The target was a CheW-like domain-containing protein.

Target sequence: MSSSRKKVILRTTADATLSGYLPLAGLIENDSVSLLDLSGRVIAIPLASVKTICYVRDFNLTDTLNPERLTRRTFLARPRTEGLWLRITFASGDQLEGLAPLDLSLLDALIHDRGLYLIPPDIRSNTQRLFVPHAAMTGLQLLGVITSPSKAAPAPKPTRPDQNDLFPPND

Starting binder sequence: SRLRYVFGEPVPGTLQVEALARSGDESERYFQELKVEAEQYEGVSFEARRVSDDEILYALTLPLN

Modelled complex:
């Protein structure tokens, strides 16, 4: 067993969950994910049946509905962390927003990788990162490219001496 | 912030990436770079449609691997 394996909850396209361990990278071989389950067995799961792989703090085994606690699925406002702000649509019509790394060439990743790693909107909950296979997506939207202004931008100055706060600066 | 970006239904076995961008923002610049990069690959198409004075709807369609 590799020490690089992390706790995951894998959700299938049929909405079933499997708990176990996977590495952060190199998780796909022969169009399958080799999940080390909680009993110590390796289960091969076809990538085509995977909806999400959530990297979690805890398995939450008593929660049969949402053990990965991926409850906030959209950002409430423009994200403050740098990244590619994406929205994924699944075949069910479910949507999920997340941040991909800013230095990711999205086209290169879509062509050469089998899916995207995302930071979910609320990393304080159980899921800190997730992988979404490209085959699970029926839509993908780029909502924004977050470079730094929401975190590092200086406070805007008044744009005119004779104006009050009715005309804030544009971003 | 409800987005409805449609260039038609994607062909089975492809993925369509959509963006609605304002002129001059980071999303437009990012998608323009993707357009240039896309010319290096077969089976990748790029479309852009102006939908208002300052808004452009982009779509990139590529085969799934």
């Amino acid at each position: 067993m590799s020490s690089s394996r992390k706790k995951v909850i894998l959700r299938t396209t049929a909405d079933a969950t499997l708990s176990g361990y996977l590495p952060l990278a190199g998780l796909i071989e022969n169009d399958s994910v080799s999940l080390l389950d909680l009993s110590g067995r390796v289960i091969a799961i076809p990538l085509a049946s995977v909806k999400t792989i959530c990297y979690v703090r805890d398995f939450n085994l008593t929660d049969t509905l949402n053990p990965e606690r991926l409850t906030r699925r959209t950002f409430l406002a423009r994200p403050r962390t740098e990244g590619l702000w994406l929205r994924i649509t699944f075949a069910s019509g479910d949507q999920l927003e997340g941040l991909a790394p800013l230095d990711l060439s999205l086209l290169d990743a879509l062509i050469h990788d089998r899916g995207l790693y995302l930071i979910p909107p609320d990393i304080r909950s159980n899921t800190q990162r997730l992988f979404v296979p490209h085959a699970a997506m029926t839509g993908l939207q780029l909502l924004g490219v977050i470079t730094s202004p929401s975190k590092a931008a200086p406070a805007p100055k008044p744009t005119r001496p004779d104006q009050n706060d009715l005309f804030p600066p544009n971003d | 912030s409800r987005l409805r970006y449609v260039f038609g239904e994607p062909v089975p076995g492809t993925l369509q990436v959509e963006a609605l961008a304002r002129s001059g923002d980071e999303s437009e610049r990012y998608f323009q770079e993707l357009k240039v990069e896309a010319e290096q690959y077969e089976g990748v198409s790029f479309e852009a449609r102006r939908v208002s004075d300052d808004e452009i709807l982009y779509a990139l369609t590529l085969p799934l691997n």

All structures and binding outcomes described here were computed, and none was measured in an assay.

The first variant made the edit Q16D in the binder's first strand, where Gln16 only grazed target Gly139 and Leu140. It was predicted to bind more weakly than the starting design, which remained the baseline. Asp16 still grazed Leu140, but the binder shifted and its Glu37 lost a hydrogen bond to target Ser105. Aspartate is a poor strand former, which may have contributed.

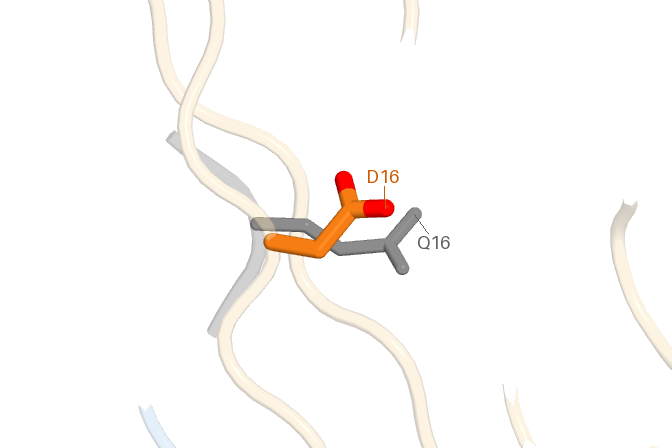
Q16D, with the old side chain gray and the new one orange; target residues, blue in the close-ups, are too distant to appear here. Here and below, any dashes link polar atoms that lie close in one sampled model; the text goes by what most predictions agree on, which may be fewer bonds.

F31K replaced a phenylalanine in the binder's second helix that rested against target Leu142. Predicted binding was far weaker, and the variant could not be placed reliably on the target. A charged lysine probably could not stand in for an aromatic ring against leucine.

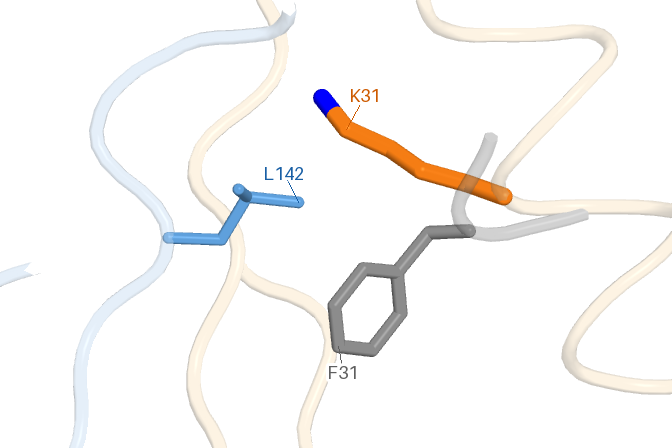
F31K beside target Leu142, overlaid on the baseline pose.

Q16W/K35M changed the lightly touching Gln16 together with Lys35, a helix residue with no lasting target contact. The pair was predicted to bind more weakly. Trp16 made a backbone hydrogen bond with target Leu140, but binder Tyr30 traded its bonds to the backbone of target Leu104 and Leu106 for one to Asp103. Neither edit could be blamed alone.

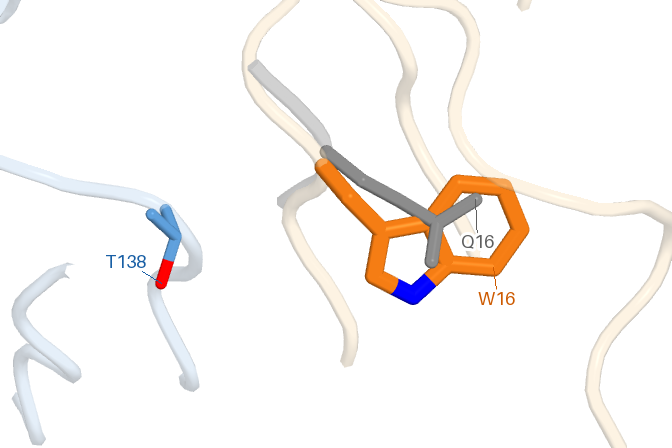
Q16W near target Thr138.

In L3A/Y30R, the first edit removed a leucine that brushed target Gln141. The second removed a helix tyrosine that packed against target Leu84, Leu106, Leu142 and Val145 and hydrogen-bonded to the target backbone. This variant was predicted to bind far more weakly. Ala3 made no steady contact, and Arg30 kept only Val145. Losing a ring that supplied both nonpolar packing and a hydroxyl was the likelier cause, though it was not tested separately.

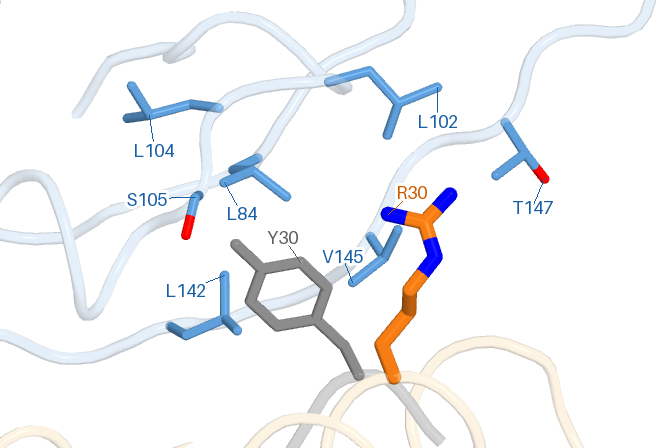
Y30R among target Leu84, Leu104, Leu142 and Val145.

S1W/L64S edited both ends of the binder: Ser1 had no regular partner, while Leu64 lay against target His134. Modelled binding was much weaker, with no dependable bound arrangement. Serine may have been too small and polar to cover the histidine ring, but the bulky Trp1 could also have interfered.

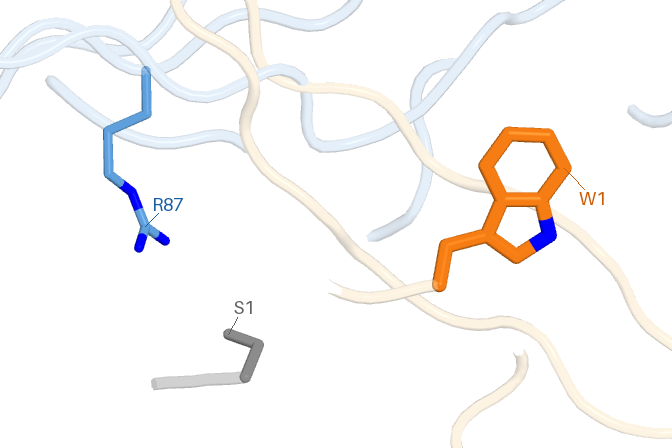
S1W near target Arg87, overlaid on the baseline pose.

V44L lengthened a loop residue that just reached target Leu107 and Ile111. Predicted binding was about the same, and the edit was not kept. Leu44 packed against Ile111, but the binder moved, gaining some hydrogen bonds and losing others, so the effects may have cancelled.

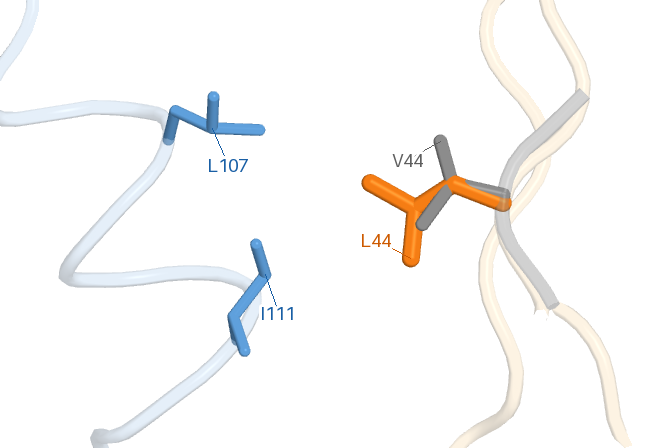
V44L beside target Leu107 and Ile111, with the baseline overlaid on the new pose.

E39K/A59R placed positive charges in the second helix and third strand, at positions with no steady target contact. The variant was predicted to bind more tightly and became the baseline. The pose shifted, yet neither new side chain engaged the target, so the contacts did not explain the gain.

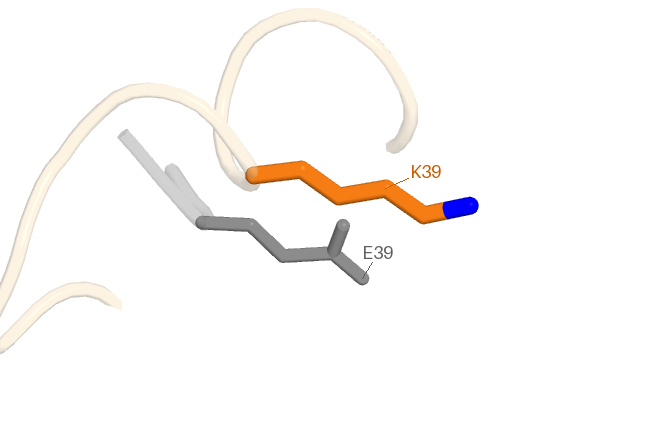
E39K, with no target residue near enough to draw.

R49Q removed a charge from the second strand, where Arg49 had no consistent partner on the target. Binding was predicted to be essentially unchanged. Gln49 found no partner either, and the baseline kept its arginine.

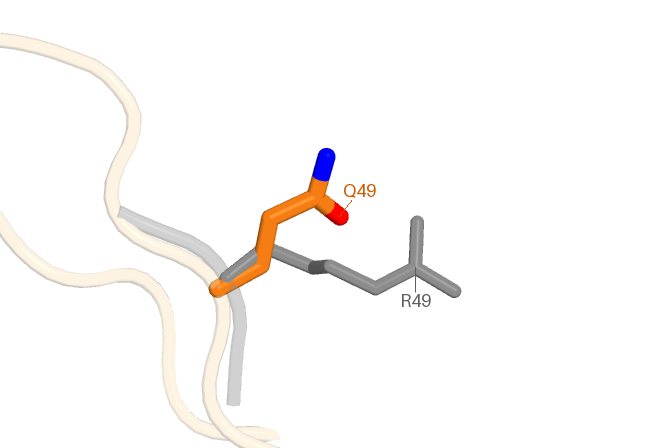
R49Q, with the baseline overlaid on the new pose and no target residue in range.

E37M replaced a helix glutamate that hydrogen-bonded to target Ser105, leaned on Leu107 and sat near the like charge of Asp108. The variant was predicted to bind more weakly. Met37 kept only the Leu107 contact. Losing the polar group may have outweighed any relief of repulsion, although V44L had lost the same hydrogen bond without a net cost.

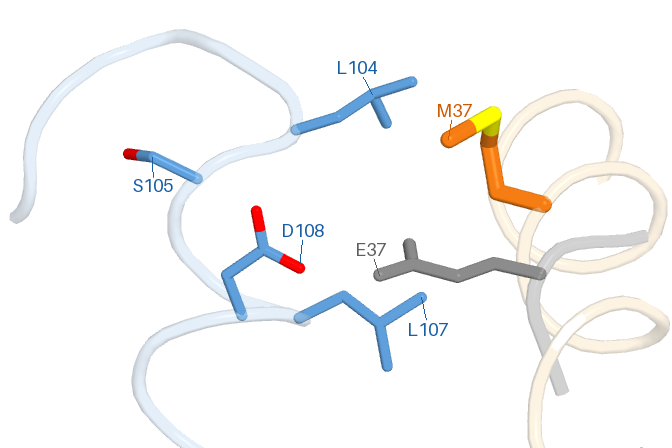
E37M with target Leu104, Ser105, Leu107 and Asp108.

V17I added one carbon to a first-strand valine that touched target Leu140. Tighter binding was predicted, and the edit joined the baseline. Ile17 reached target Leu106 and Leu110 as well as Leu140, while binder Leu15 and Leu62 also gained packing. Isoleucine probably filled this leucine cluster better while keeping the branched shape that suits a strand.

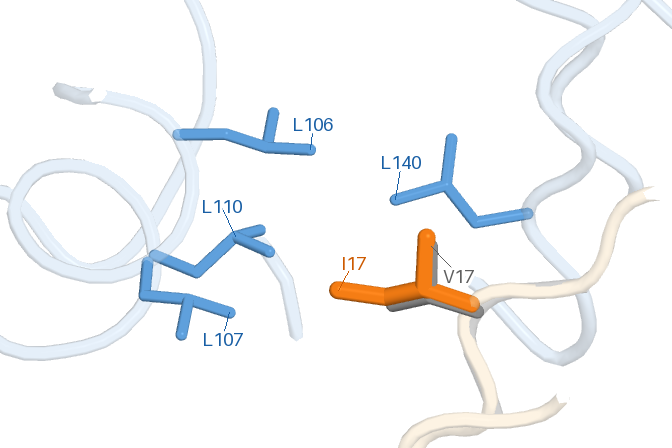
V17I among target Leu106, Leu107, Leu110 and Leu140.

L34Q put an amide where the helix residue Leu34 met target Leu107. This variant was predicted to bind far more weakly, and its position on the target became uncertain. A polar group pressed against leucine would likely give up water without gaining a hydrogen-bond partner.

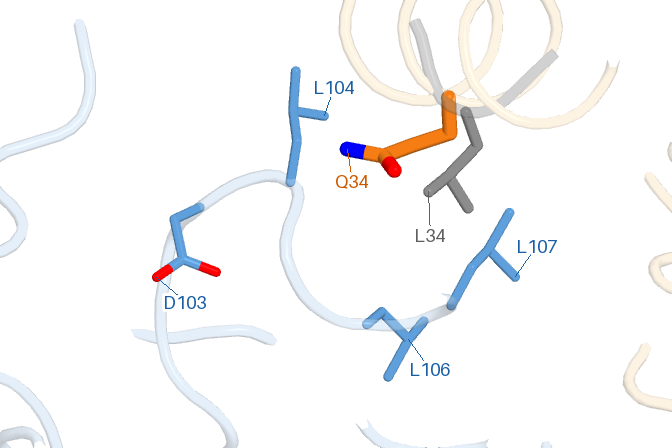
L34Q near target Leu104, Leu106 and Leu107, overlaid on the baseline pose.

L3N/Y30S introduced two small polar residues. Leu3 still skimmed target Gln141, while Tyr30 now lay against target Leu84, Asp103, Leu104, Leu142 and Val145 and bonded to the Asp103 backbone. Much weaker binding was predicted, and no trustworthy pose emerged. Serine has a hydroxyl but lacks the reach and surface of the ring, which again suggested position 30 without isolating it.

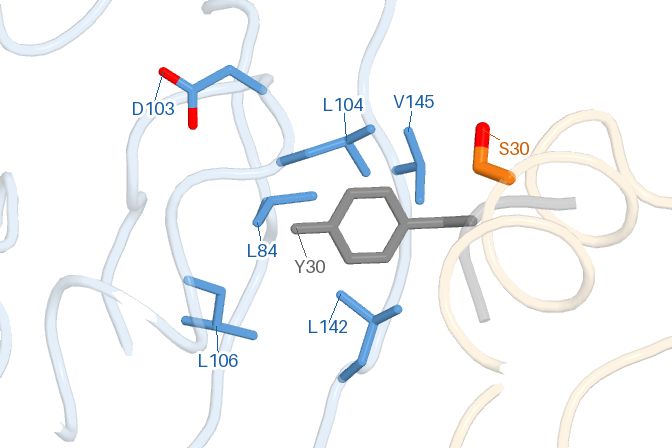
Y30S amid target Leu84, Asp103, Leu104, Leu142 and Val145, overlaid on the baseline pose.

E18L/L57I changed Glu18, whose backbone paired with that of target Leu140 and Leu142, and Leu57, a third-strand residue with no stable target contact. The variant was predicted to bind far more weakly and had no well-defined placement. Backbone bonds do not require a particular side chain, so the old contacts offered no clear explanation.

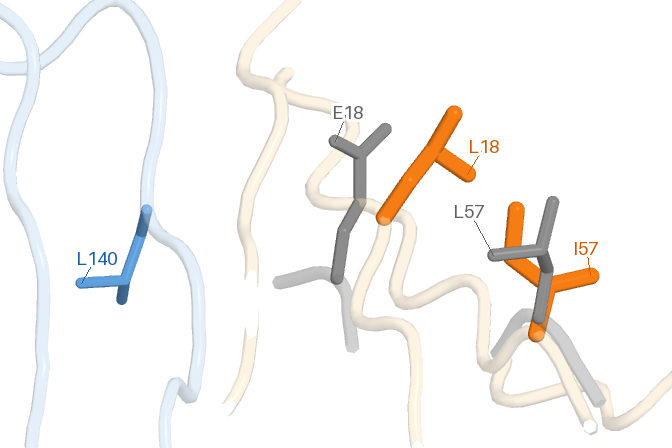
E18L/L57I with target Leu140, overlaid on the baseline pose.

L3F enlarged the first-helix leucine that hardly reached target Gln141. It was predicted to bind more tightly and was carried forward. Phe3 packed against Gln141, suggesting that the broad ring turned a glancing touch into a useful contact.

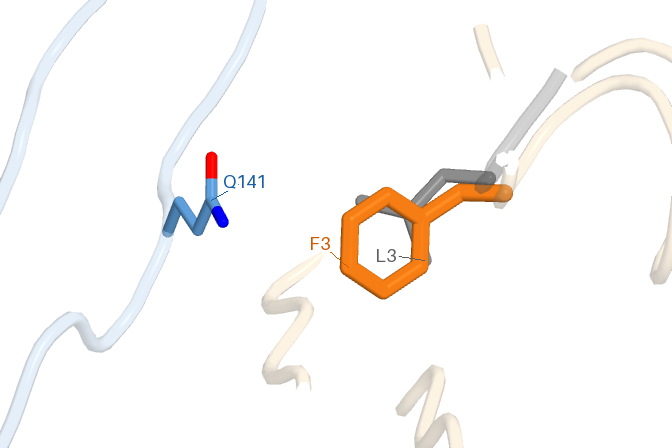
L3F beside target Gln141.

I17L/L62E altered Ile17, seated among target Leu106, Leu110 and Leu140, and the third-strand Leu62, which touched target Leu107 and Leu110. Predicted binding hardly changed, so the baseline stood. Leu17 kept the same partners, and Glu62 retained Leu110. Glutamate's nonpolar stem may have preserved some packing, or the two edits may have offset each other.

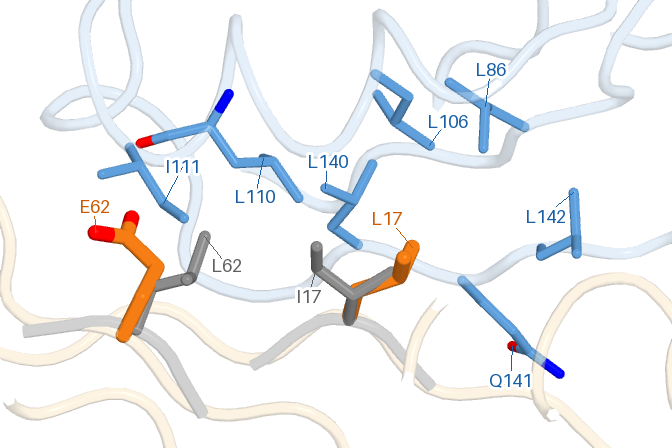
I17L/L62E near target Leu106, Leu110 and Leu140, with the baseline overlaid on the new pose.

F3P/I17V took away the ring lying on target Gln141 and shortened the isoleucine in the target's leucine cluster. Together they were predicted to weaken binding. Pro3 held no contact, and Val17 touched only target Leu140. Both losses plausibly mattered, since Phe3 and Ile17 had each helped when introduced alone.

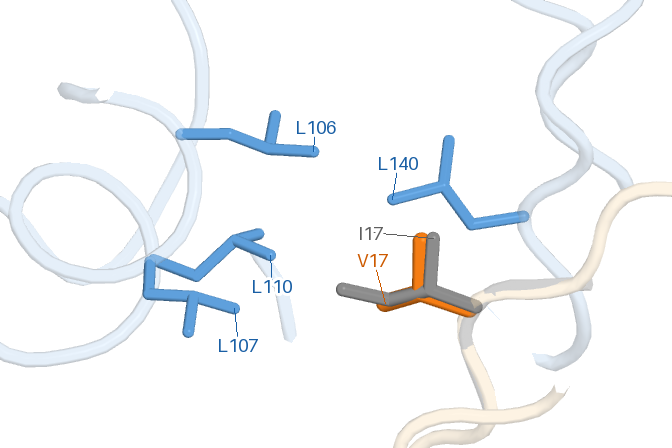
I17V among target Leu106, Leu107, Leu110 and Leu140.

Q16F/E37I made two polar positions hydrophobic. Gln16 grazed target Gly139 and Leu140, and Glu37 by now only brushed target Leu104 and Leu107. The variant was predicted to bind more weakly. Phe16 settled against Gly139 and Ile37 against Leu104, but binder Leu15 lost target Leu140 and binder Tyr41 lost target Leu107. The new contacts may have come at the expense of better ones.

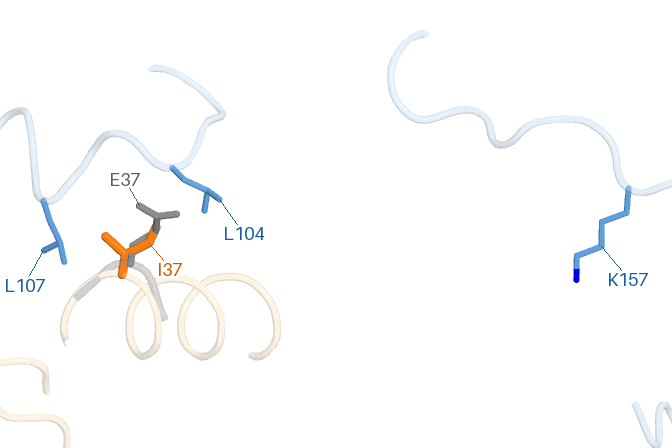
E37I near target Leu104, Leu107 and Lys157.

E18L was then made alone, at the strand position that shared backbone bonds with target Leu140 and Leu142. It was predicted to bind about as tightly as the baseline and was not adopted. Leu18 preserved those bonds and added packing against target Gln141. This suggested that Ile57, or the combination, lay behind the E18L/L57I result, although the baseline had since gained Phe3.

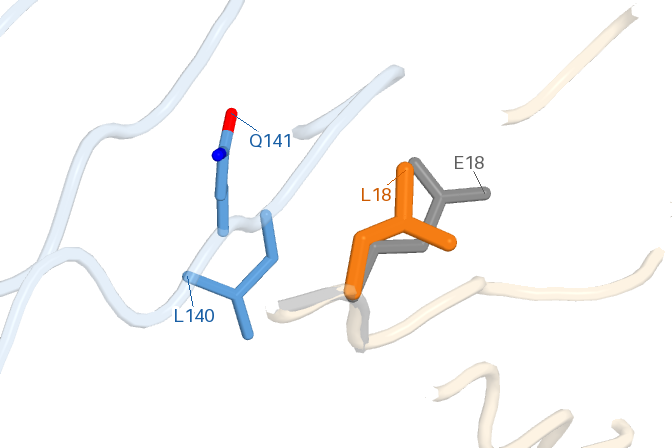
E18L beside target Leu140 and Gln141.

The best design carried L3F/V17I/E39K/A59R. It was predicted to bind far more tightly than the starting binder, with a confidently modelled interface.

Final binder sequence: SRFRYVFGEPVPGTLQIEALARSGDESERYFQELKVEAKQYEGVSFEARRVSDDEILYRLTLPLN

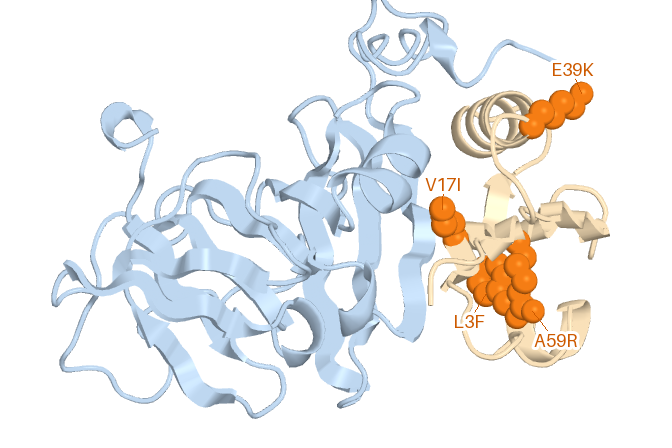
The final complex, with the target pale blue, the binder pale orange and the side chains that differ from the start as orange spheres.

Overall, the predictions favored a binder that paired its backbone at position 18 with target Leu140 and Leu142 and covered the neighboring leucine-rich surface with nonpolar side chains. On the first strand, Leu15 and Ile17 met target Leu110 and Leu140, with isoleucine preferred to valine. On the second helix, Tyr30 supplied a ring and a hydrogen bond, Phe31 covered target Leu142, and Leu34 covered target Leu107. Binder Tyr41, Leu60 and Leu62 extended the packing around Leu107, while binder Leu64 met target His134. An aromatic residue at position 3 suited target Gln141, and the binder's Lys39 and Arg59 were favored as a pair for reasons the contacts did not reveal.

The predictions most clearly disfavored lysine at binder position 31 and glutamine at 34, arguing for keeping both hydrophobic. Variants that replaced Tyr30, Leu57 or Leu64 also fared very poorly, though always with a second edit. Extra hydrophobic contact was not enough in itself: it brought no gain at positions 18 or 44, and every variant that replaced Gln16 or Glu37 was predicted to bind more weakly.